User: The target is small nuclear ribonucleoprotein E from Brassicaceae.

Target sequence: MASTKVQRIMTQPINLIFRFLQSKARIQIWLFEQKDLRIEGRITGFDEYMNLVLDEAEEVSIKKNTRKQLGEILLKGDNITLMMNT

Starting minibinder sequence: SLAIEYLRELAERIMAIPNPKVEVPISELEDDGEEMLSILLEVTREDGTIKDFLFFIPKKLREEIREILEEFGIPGFDN

Here is the predicted structure of the unmutated complex.
Amino acid sequence: MASTKVQRIMTQPINLIFRFLQSKARIQIWLFEQKDLRIEGRITGFDEYMNLVLDEAEEVSIKKNTRKQLGEILLKGDNITLMMNT
Amino acid sequence: SLAIEYLRELAERIMAIPNPKVEVPISELEDDGEEMLSILLEVTREDGTIKDFLFFIPKKLREEIREILEEFGIPGFDN
């Protein structure tokens, strides 16, 4: 039973996410359909659907230029449009 | 769309980096009722440090993505 397309599609993002996890990088995430808020944090866990457990998470308001501490959160992968190291 | 607005902002940030070396590997995501592109914009700065931007955008927007990257002179996005 071959799911080669599914496995190939998931390989690139998972590799980068794994590298972020291993390096303990602080990343910034831009959200799907949410222009004013971004999430920052360190990845401590993930799954094949790119759901992420983030620790030391912050909600960043671009409009207000403020930060709100969120602690540990689960961020669903379908809300992620962009992630980058800071 | 918001994804396109994000891409424009990202392209502006990349072109603000002096003498950037940009690589743009692309993967396709296919399942669960939506076709998506996974686009890695990997920028090497003059001092050798690397900035990675992992971008997820609907596959149907591929031509719009290409047009924006060409507008900003970012090489490597495909055909």

Expert: The structures and binding effects discussed here are predictions rather than measurements, and may be mistaken.

User: With the starting binder as the reference, what does Glu28Val do?

Expert: Glu28Val leaves predicted binding about the same. Position 28 lies in the binder's first strand, and neither glutamate nor valine keeps a steady contact with the target. Elsewhere, the backbone of binder Ile50 gains a hydrogen bond to target Asn85, without evident benefit. The reference is unchanged.

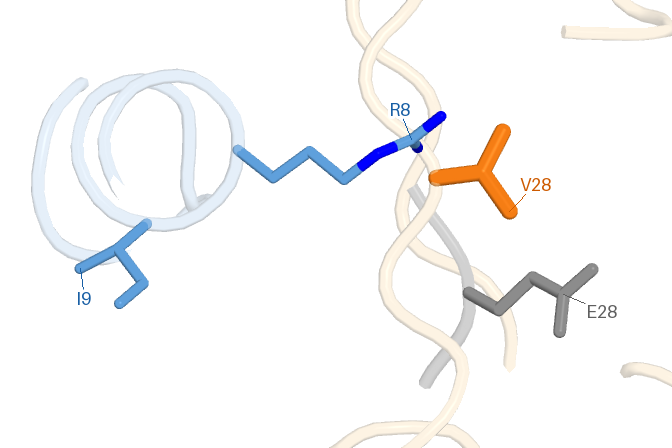
Glu28Val near target Arg8 and Ile9, with the old side chain in gray, the new one in orange and target residues in blue. Throughout, dashed lines are the polar contacts of just the one model drawn; the text counts only contacts that most of the models share.

User: What about Glu5Phe + Phe55Asp?

Expert: Predicted binding is far weaker, and the pair is dropped. In the reference, Glu5 in the binder's first helix forms a salt bridge with target Lys35, while Phe55 in its third strand rests against target Thr81 and Leu82. The candidate has no reliable bound arrangement, so its contacts are unknown. Removing a charge pair and placing a carboxylate beside leucine could both be costly, but their effects cannot be separated.

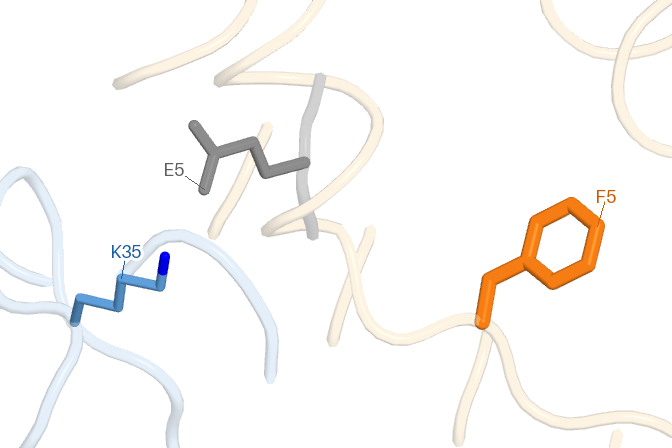
Glu5Phe beside target Lys35, with the candidate overlaid on the reference's pose.

User: How does Lys51Thr + Asp52His fare?

Expert: This pair makes predicted binding weaker, so the reference stands. Both positions are in the binder's third strand. Before mutation, Lys51 lies against target Asn85 and hydrogen-bonds to its backbone, while binder Asp52 touches target Leu16 and uses its own backbone to bond with Asn85. The mutations may disturb this stretch, though the candidate's placement is too uncertain to show how, or which one matters.

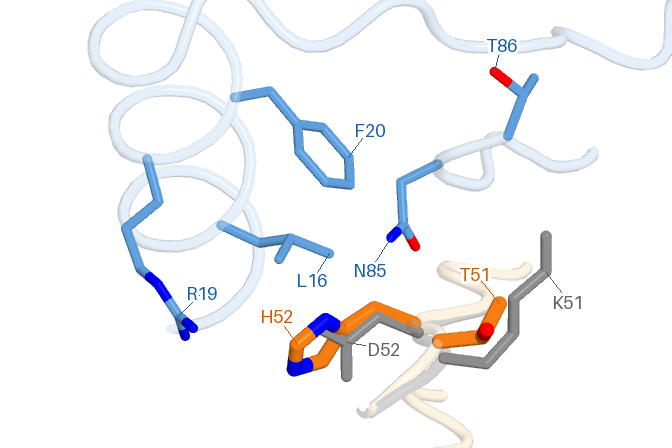
Lys51Thr + Asp52His with target Leu16, Arg19, Phe20 and Asn85.

User: And Asp31Arg + Leu40Ile?

Expert: Predicted binding is stronger, and this candidate becomes the reference. In the binder's first strand, Asp31 has no lasting target contact, whereas arginine hydrogen-bonds to the backbone of target Gly77 and Ile80 and lies against Asp78. A long, positive side chain plausibly suits these backbone carbonyls and their acidic neighbor.

In the binder's second strand, Leu40 only grazes target Leu16, while isoleucine settles against both Leu16 and Gln12. Binder Leu54 also gains contact with target Ile17, although binder Asp32 now sits near the similarly charged target Asp78. Either mutation, or both, could supply the gain.

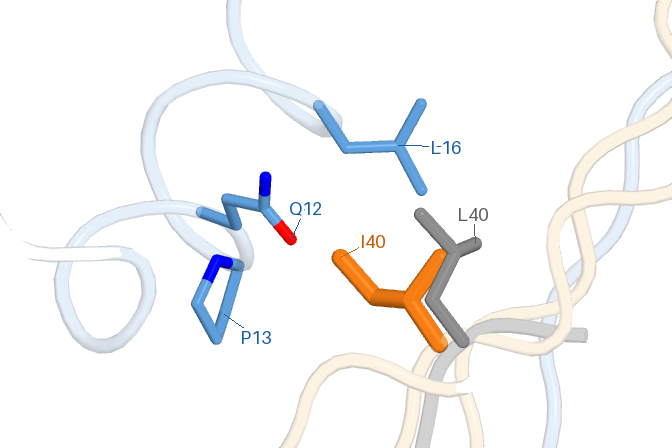
Leu40Ile beside target Gln12, Pro13 and Leu16.

User: What happens with Ser38Asn + Ile40Pro?

Expert: The result is much weaker predicted binding, and neither mutation is kept. In the reference's second strand, Ser38 touches target Pro13, and Ile40 meets target Gln12 and Leu16. The candidate cannot be placed on the target with confidence. Proline lacks a backbone amide hydrogen and often disrupts strands, which makes it a reasonable suspect, but the larger asparagine might also crowd the interface.

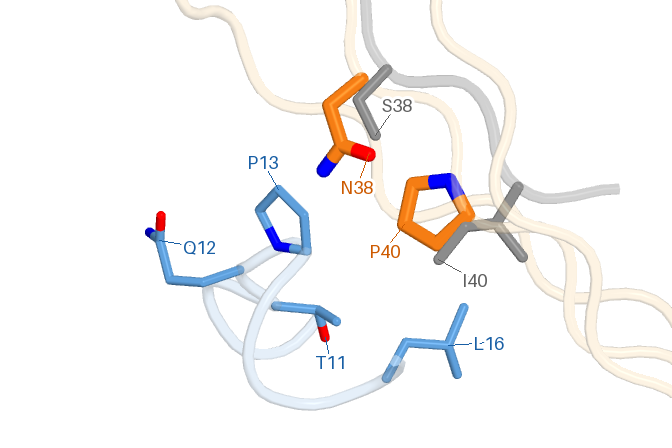
Ser38Asn + Ile40Pro with target Thr11, Gln12, Pro13 and Leu16.

User: What does Lys51Gln do?

Expert: With Lys51Gln, predicted binding is far stronger, making this the new reference. Glutamine preserves lysine's hydrogen bond to the backbone of target Asn85 and adds another to that residue. The backbone of binder Ile50 also bonds to Asn85. A neutral amide, able to donate and accept hydrogen bonds, may suit this end of the third strand better than a positive charge. The added bonds alone may not explain so large a gain, since the Ile50 bond also appears with Glu28Val, to no effect.

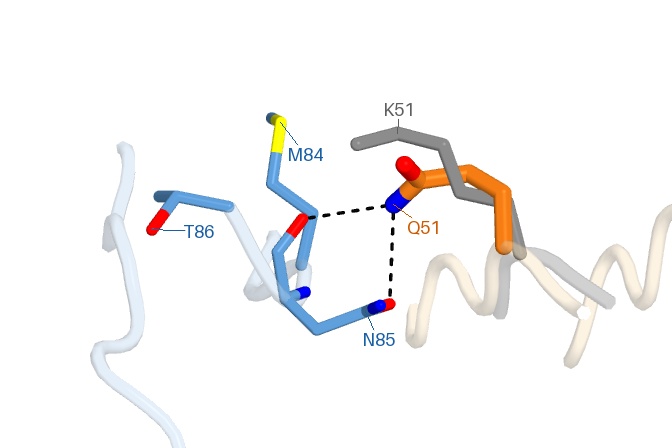
Lys51Gln beside target Met84, Asn85 and Thr86.

User: How does Glu28Val + Phe56Tyr compare?

Expert: Predicted binding comes out weaker, so the pair is set aside. Binder Glu28 only brushes target Ile9, and valine makes no steady contact. Phe56, in the binder's third strand, nestles against target Met50 and Ile80. Tyrosine keeps the Met50 contact and the backbone pairing with target Thr81 but loses Ile80, and binder Arg31 loses its bond to the Ile80 backbone. Because Glu28Val alone is neutral in the starting binder, tyrosine is the likelier cause, perhaps because its hydroxyl fits poorly in this nonpolar patch.

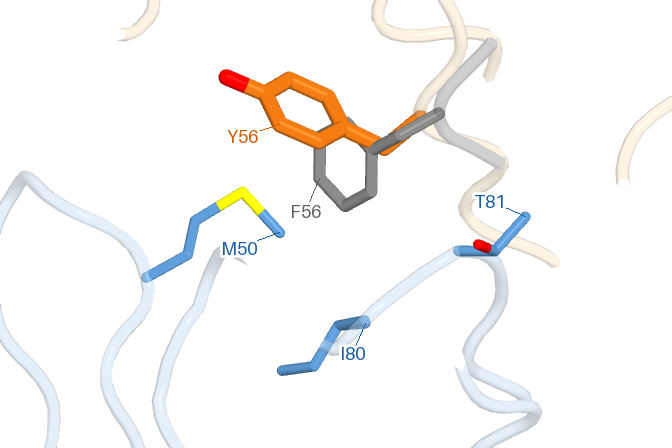
Phe56Tyr with target Met50, Ile80 and Thr81.

User: What about Asp32Ser + Ile50Met?

Expert: There is little change in predicted binding, and the reference stays. In a binder loop, Ser32 replaces the like-charge encounter with target Asp78 by a hydrogen bond. In the binder's third strand, methionine at position 50 loses the backbone bond to target Asn85 and hardly reaches it. Binder Asp52 meanwhile gains a salt bridge with target Arg19 and loses contact with Phe20. These changes may cancel out, or each may matter little.

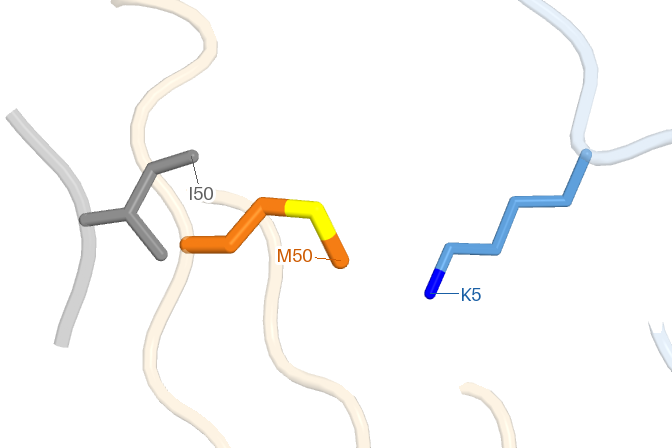
Ile50Met with target Lys5.

User: And Pro25Ser + Ile26Val?

Expert: Together they give stronger predicted binding and are carried forward. Pro25 and Ile26, in the binder's first strand, only skim target Gln12, and their replacements have no stable target contact. Binder Gln51 even loses its added hydrogen bond to target Asn85, retaining the one to the backbone. The contacts do not explain the gain. An effect on the strand's own shape is possible, but neither mutation can be singled out.

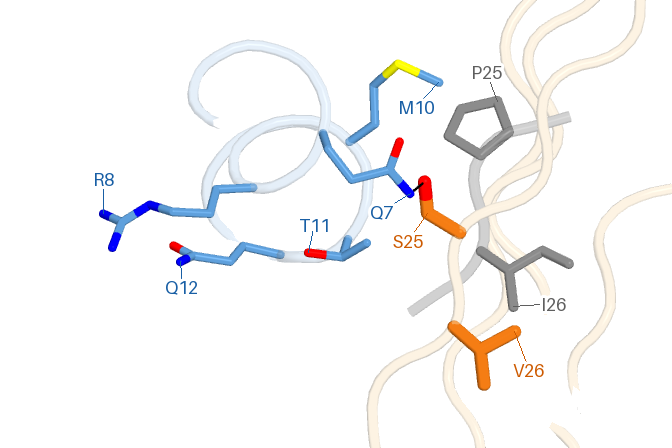
Pro25Ser + Ile26Val near target Gln7, Arg8, Met10, Thr11 and Gln12.

User: What is the effect of Leu10Ile?

Expert: Leu10Ile makes predicted binding stronger and joins the reference. From the binder's first helix, leucine touches target Leu82, while isoleucine reaches both Leu82 and Trp30. Branching closer to the backbone seems to fit this hydrophobic surface better at the same size. Binder Leu54 also gains contact with target Leu16. The improvement comes even though binder Glu9 loses its salt bridge with target Arg38, and binder Phe55 its contact with target Thr81.

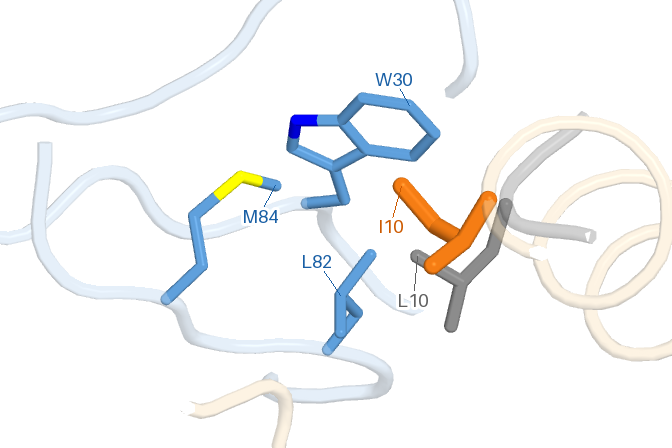
Leu10Ile beside target Trp30, Leu82 and Met84.

User: How does Leu54Trp fare?

Expert: Predicted binding is weaker with tryptophan, so leucine stays. Leu54, in the binder's third strand, sits among target Pro13, Leu16, Ile17 and Met83, and pairs with the Met83 backbone. Tryptophan retains all this and reaches target Met50, while binder Gln51 regains its added bond to target Asn85. However, binder Ser38 loses contact with target Pro13, and binder Asp52 with target Phe20. The bulky ring may be pushing its neighbors off the surface.

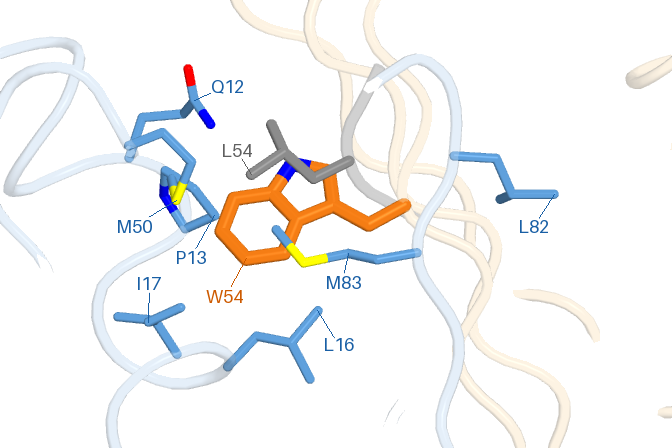
Leu54Trp among target Pro13, Leu16, Ile17, Met50 and Met83.

User: What does Glu42Lys do?

Expert: Predicted binding holds about level, and the mutation is not adopted. Glu42, in the binder's second strand, forms a salt bridge with target Arg19, whereas lysine finds no steady partner. That even a charge reversal is tolerated suggests the bridge contributes little, as is common where water competes for charged groups.

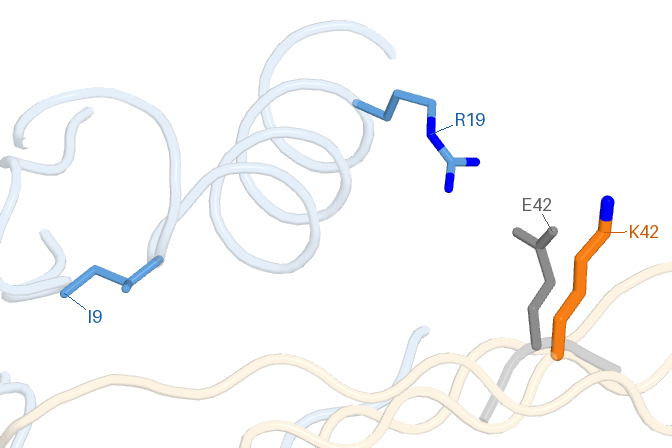
Glu42Lys with target Ile9 and Arg19.

User: And Ile50Leu?

Expert: Ile50Leu makes no appreciable difference to predicted binding, so the reference keeps isoleucine. Either residue bonds to target Asn85 through its backbone, an interaction that need not depend on side-chain branching. Binder Gln51 recovers its added bond to Asn85 without benefit, another sign that this bond is not decisive.

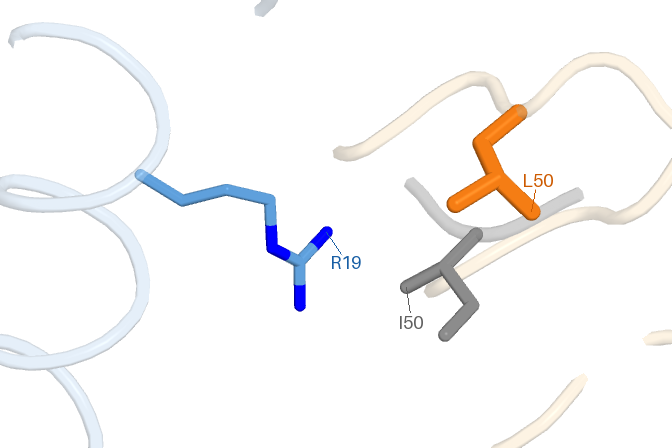
Ile50Leu with target Arg19.

User: What happens with Tyr6Phe?

Expert: Predicted binding is essentially unchanged, and tyrosine remains. Tyr6, in the binder's first helix, lies against target Trp30 and Thr81 and hydrogen-bonds to the backbone of target Leu31 and Gln34. Phenylalanine keeps the ring contacts but lacks the hydroxyl for those bonds. Elsewhere, binder Glu5 gains a salt bridge with target Lys35, and binder Ile40 a contact with target Gln12. The ring may do most of the work, or these gains may compensate.

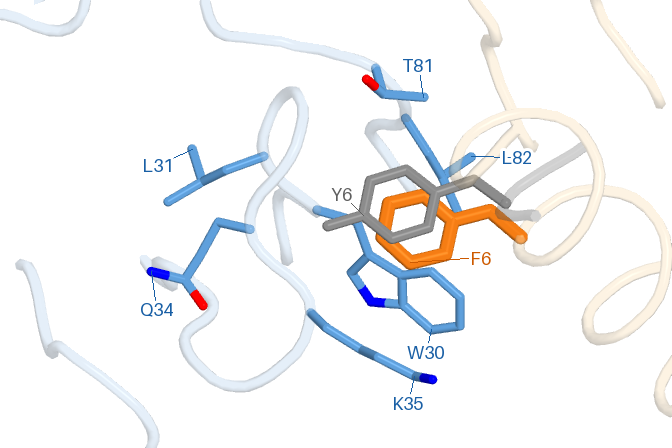
Tyr6Phe with target Trp30, Leu31, Gln34 and Thr81.

User: What about Leu54Arg?

Expert: Arginine here makes predicted binding far weaker and is not kept. It preserves the backbone pairing with target Met83, touches target Pro13, Leu16 and Met50, and hydrogen-bonds to the Pro13 backbone, but gives up leucine's side-chain contacts with Ile17 and Met83. Binder Ser38 and Phe56 both lose target Pro13, and binder Asp52 loses target Phe20, although binder Gln51 regains its added bond. Burying a charge in this hydrophobic patch probably costs much more than the new bonds repay.

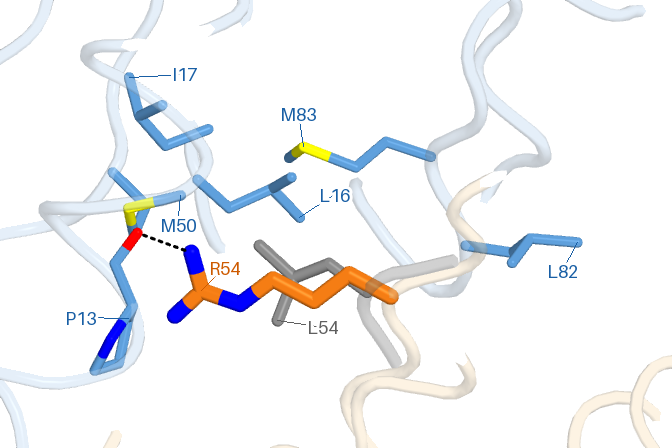
Leu54Arg among target Pro13, Leu16, Ile17, Met50 and Met83.

User: How does Phe56Leu compare?

Expert: The candidate roughly matches the reference in predicted binding, so phenylalanine stays. Leucine holds on to target Met50 and the backbone pairing with Thr81, but no longer touches target Pro13 or Ile80. Binder Leu54 also loses target Leu16. A smaller nonpolar residue thus appears adequate, which suggests that any trouble with tyrosine comes from its hydroxyl more than from lost contact with target Ile80.

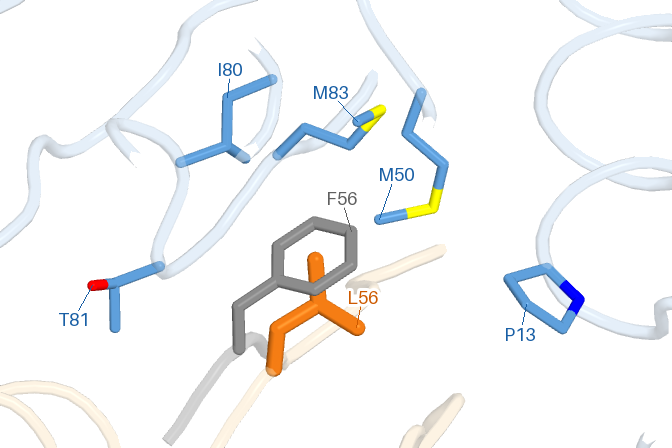
Phe56Leu with target Pro13, Met50, Ile80 and Thr81.

User: What does Thr49Ser do?

Expert: Thr49Ser leaves predicted binding about where it is, and the reference is retained. Neither residue at this position in the binder's third strand engages the target steadily, so removing a methyl group has little to disturb at the interface.

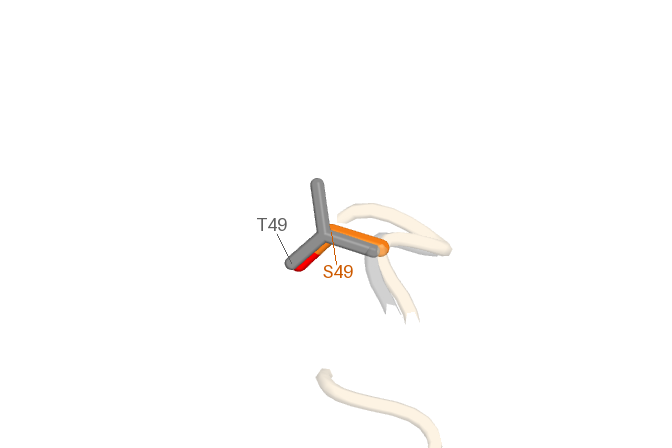
Thr49Ser, with no target residue close enough to be drawn.

User: Which design is best overall?

Expert: It is the reference carrying Leu10Ile + Pro25Ser + Ile26Val + Asp31Arg + Leu40Ile + Lys51Gln. Its predicted binding is far stronger than the starting binder's, and its interface is modelled with confidence.

Final sequence: SLAIEYLREIAERIMAIPNPKVEVSVSELERDGEEMLSIILEVTREDGTIQDFLFFIPKKLREEIREILEEFGIPGFDN

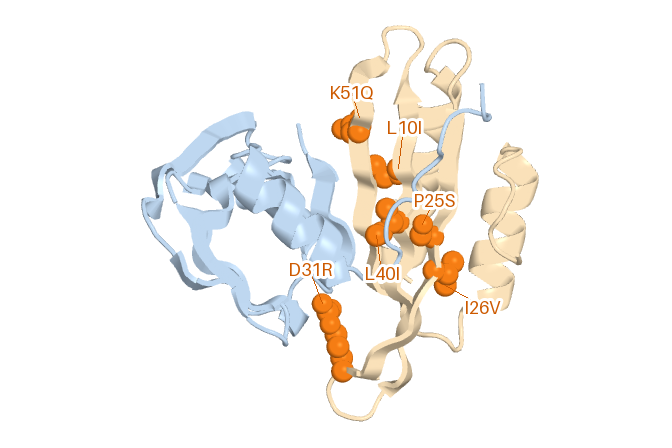
The whole final complex, with the target in pale blue, the binder in pale orange and side chains that differ from the start as orange spheres.

User: What does this target want from a binder?

Expert: The predictions favor a binder strand that pairs with the backbone of target Thr81 and Met83 and carries nonpolar side chains at positions 53 to 56. On that strand, leucine does best of the residues tried at 54, phenylalanine or leucine serves at 56, and glutamine is preferred to lysine at 51, facing target Asn85.

In the binder's first helix, they favor isoleucine at 10 against target Trp30 and Leu82, and accept either tyrosine or phenylalanine at 6. Binder Arg31, reaching the target backbone near Asp78, and binder Ile40, against target Leu16, are favored as a pair. So are binder Ser25 and Val26, for reasons the contacts leave open.

The predictions argue against bulk or positive charge at binder position 54, and probably against a hydroxyl on the ring at 56. Glu5Phe + Phe55Asp, Ser38Asn + Ile40Pro and Lys51Thr + Asp52His are disfavored as combinations, while the mutations tried at binder positions 28, 42, 49 and 50 matter little. Overall, predicted binding seems to depend more on backbone pairing and well-fitted hydrophobic side chains than on salt bridges.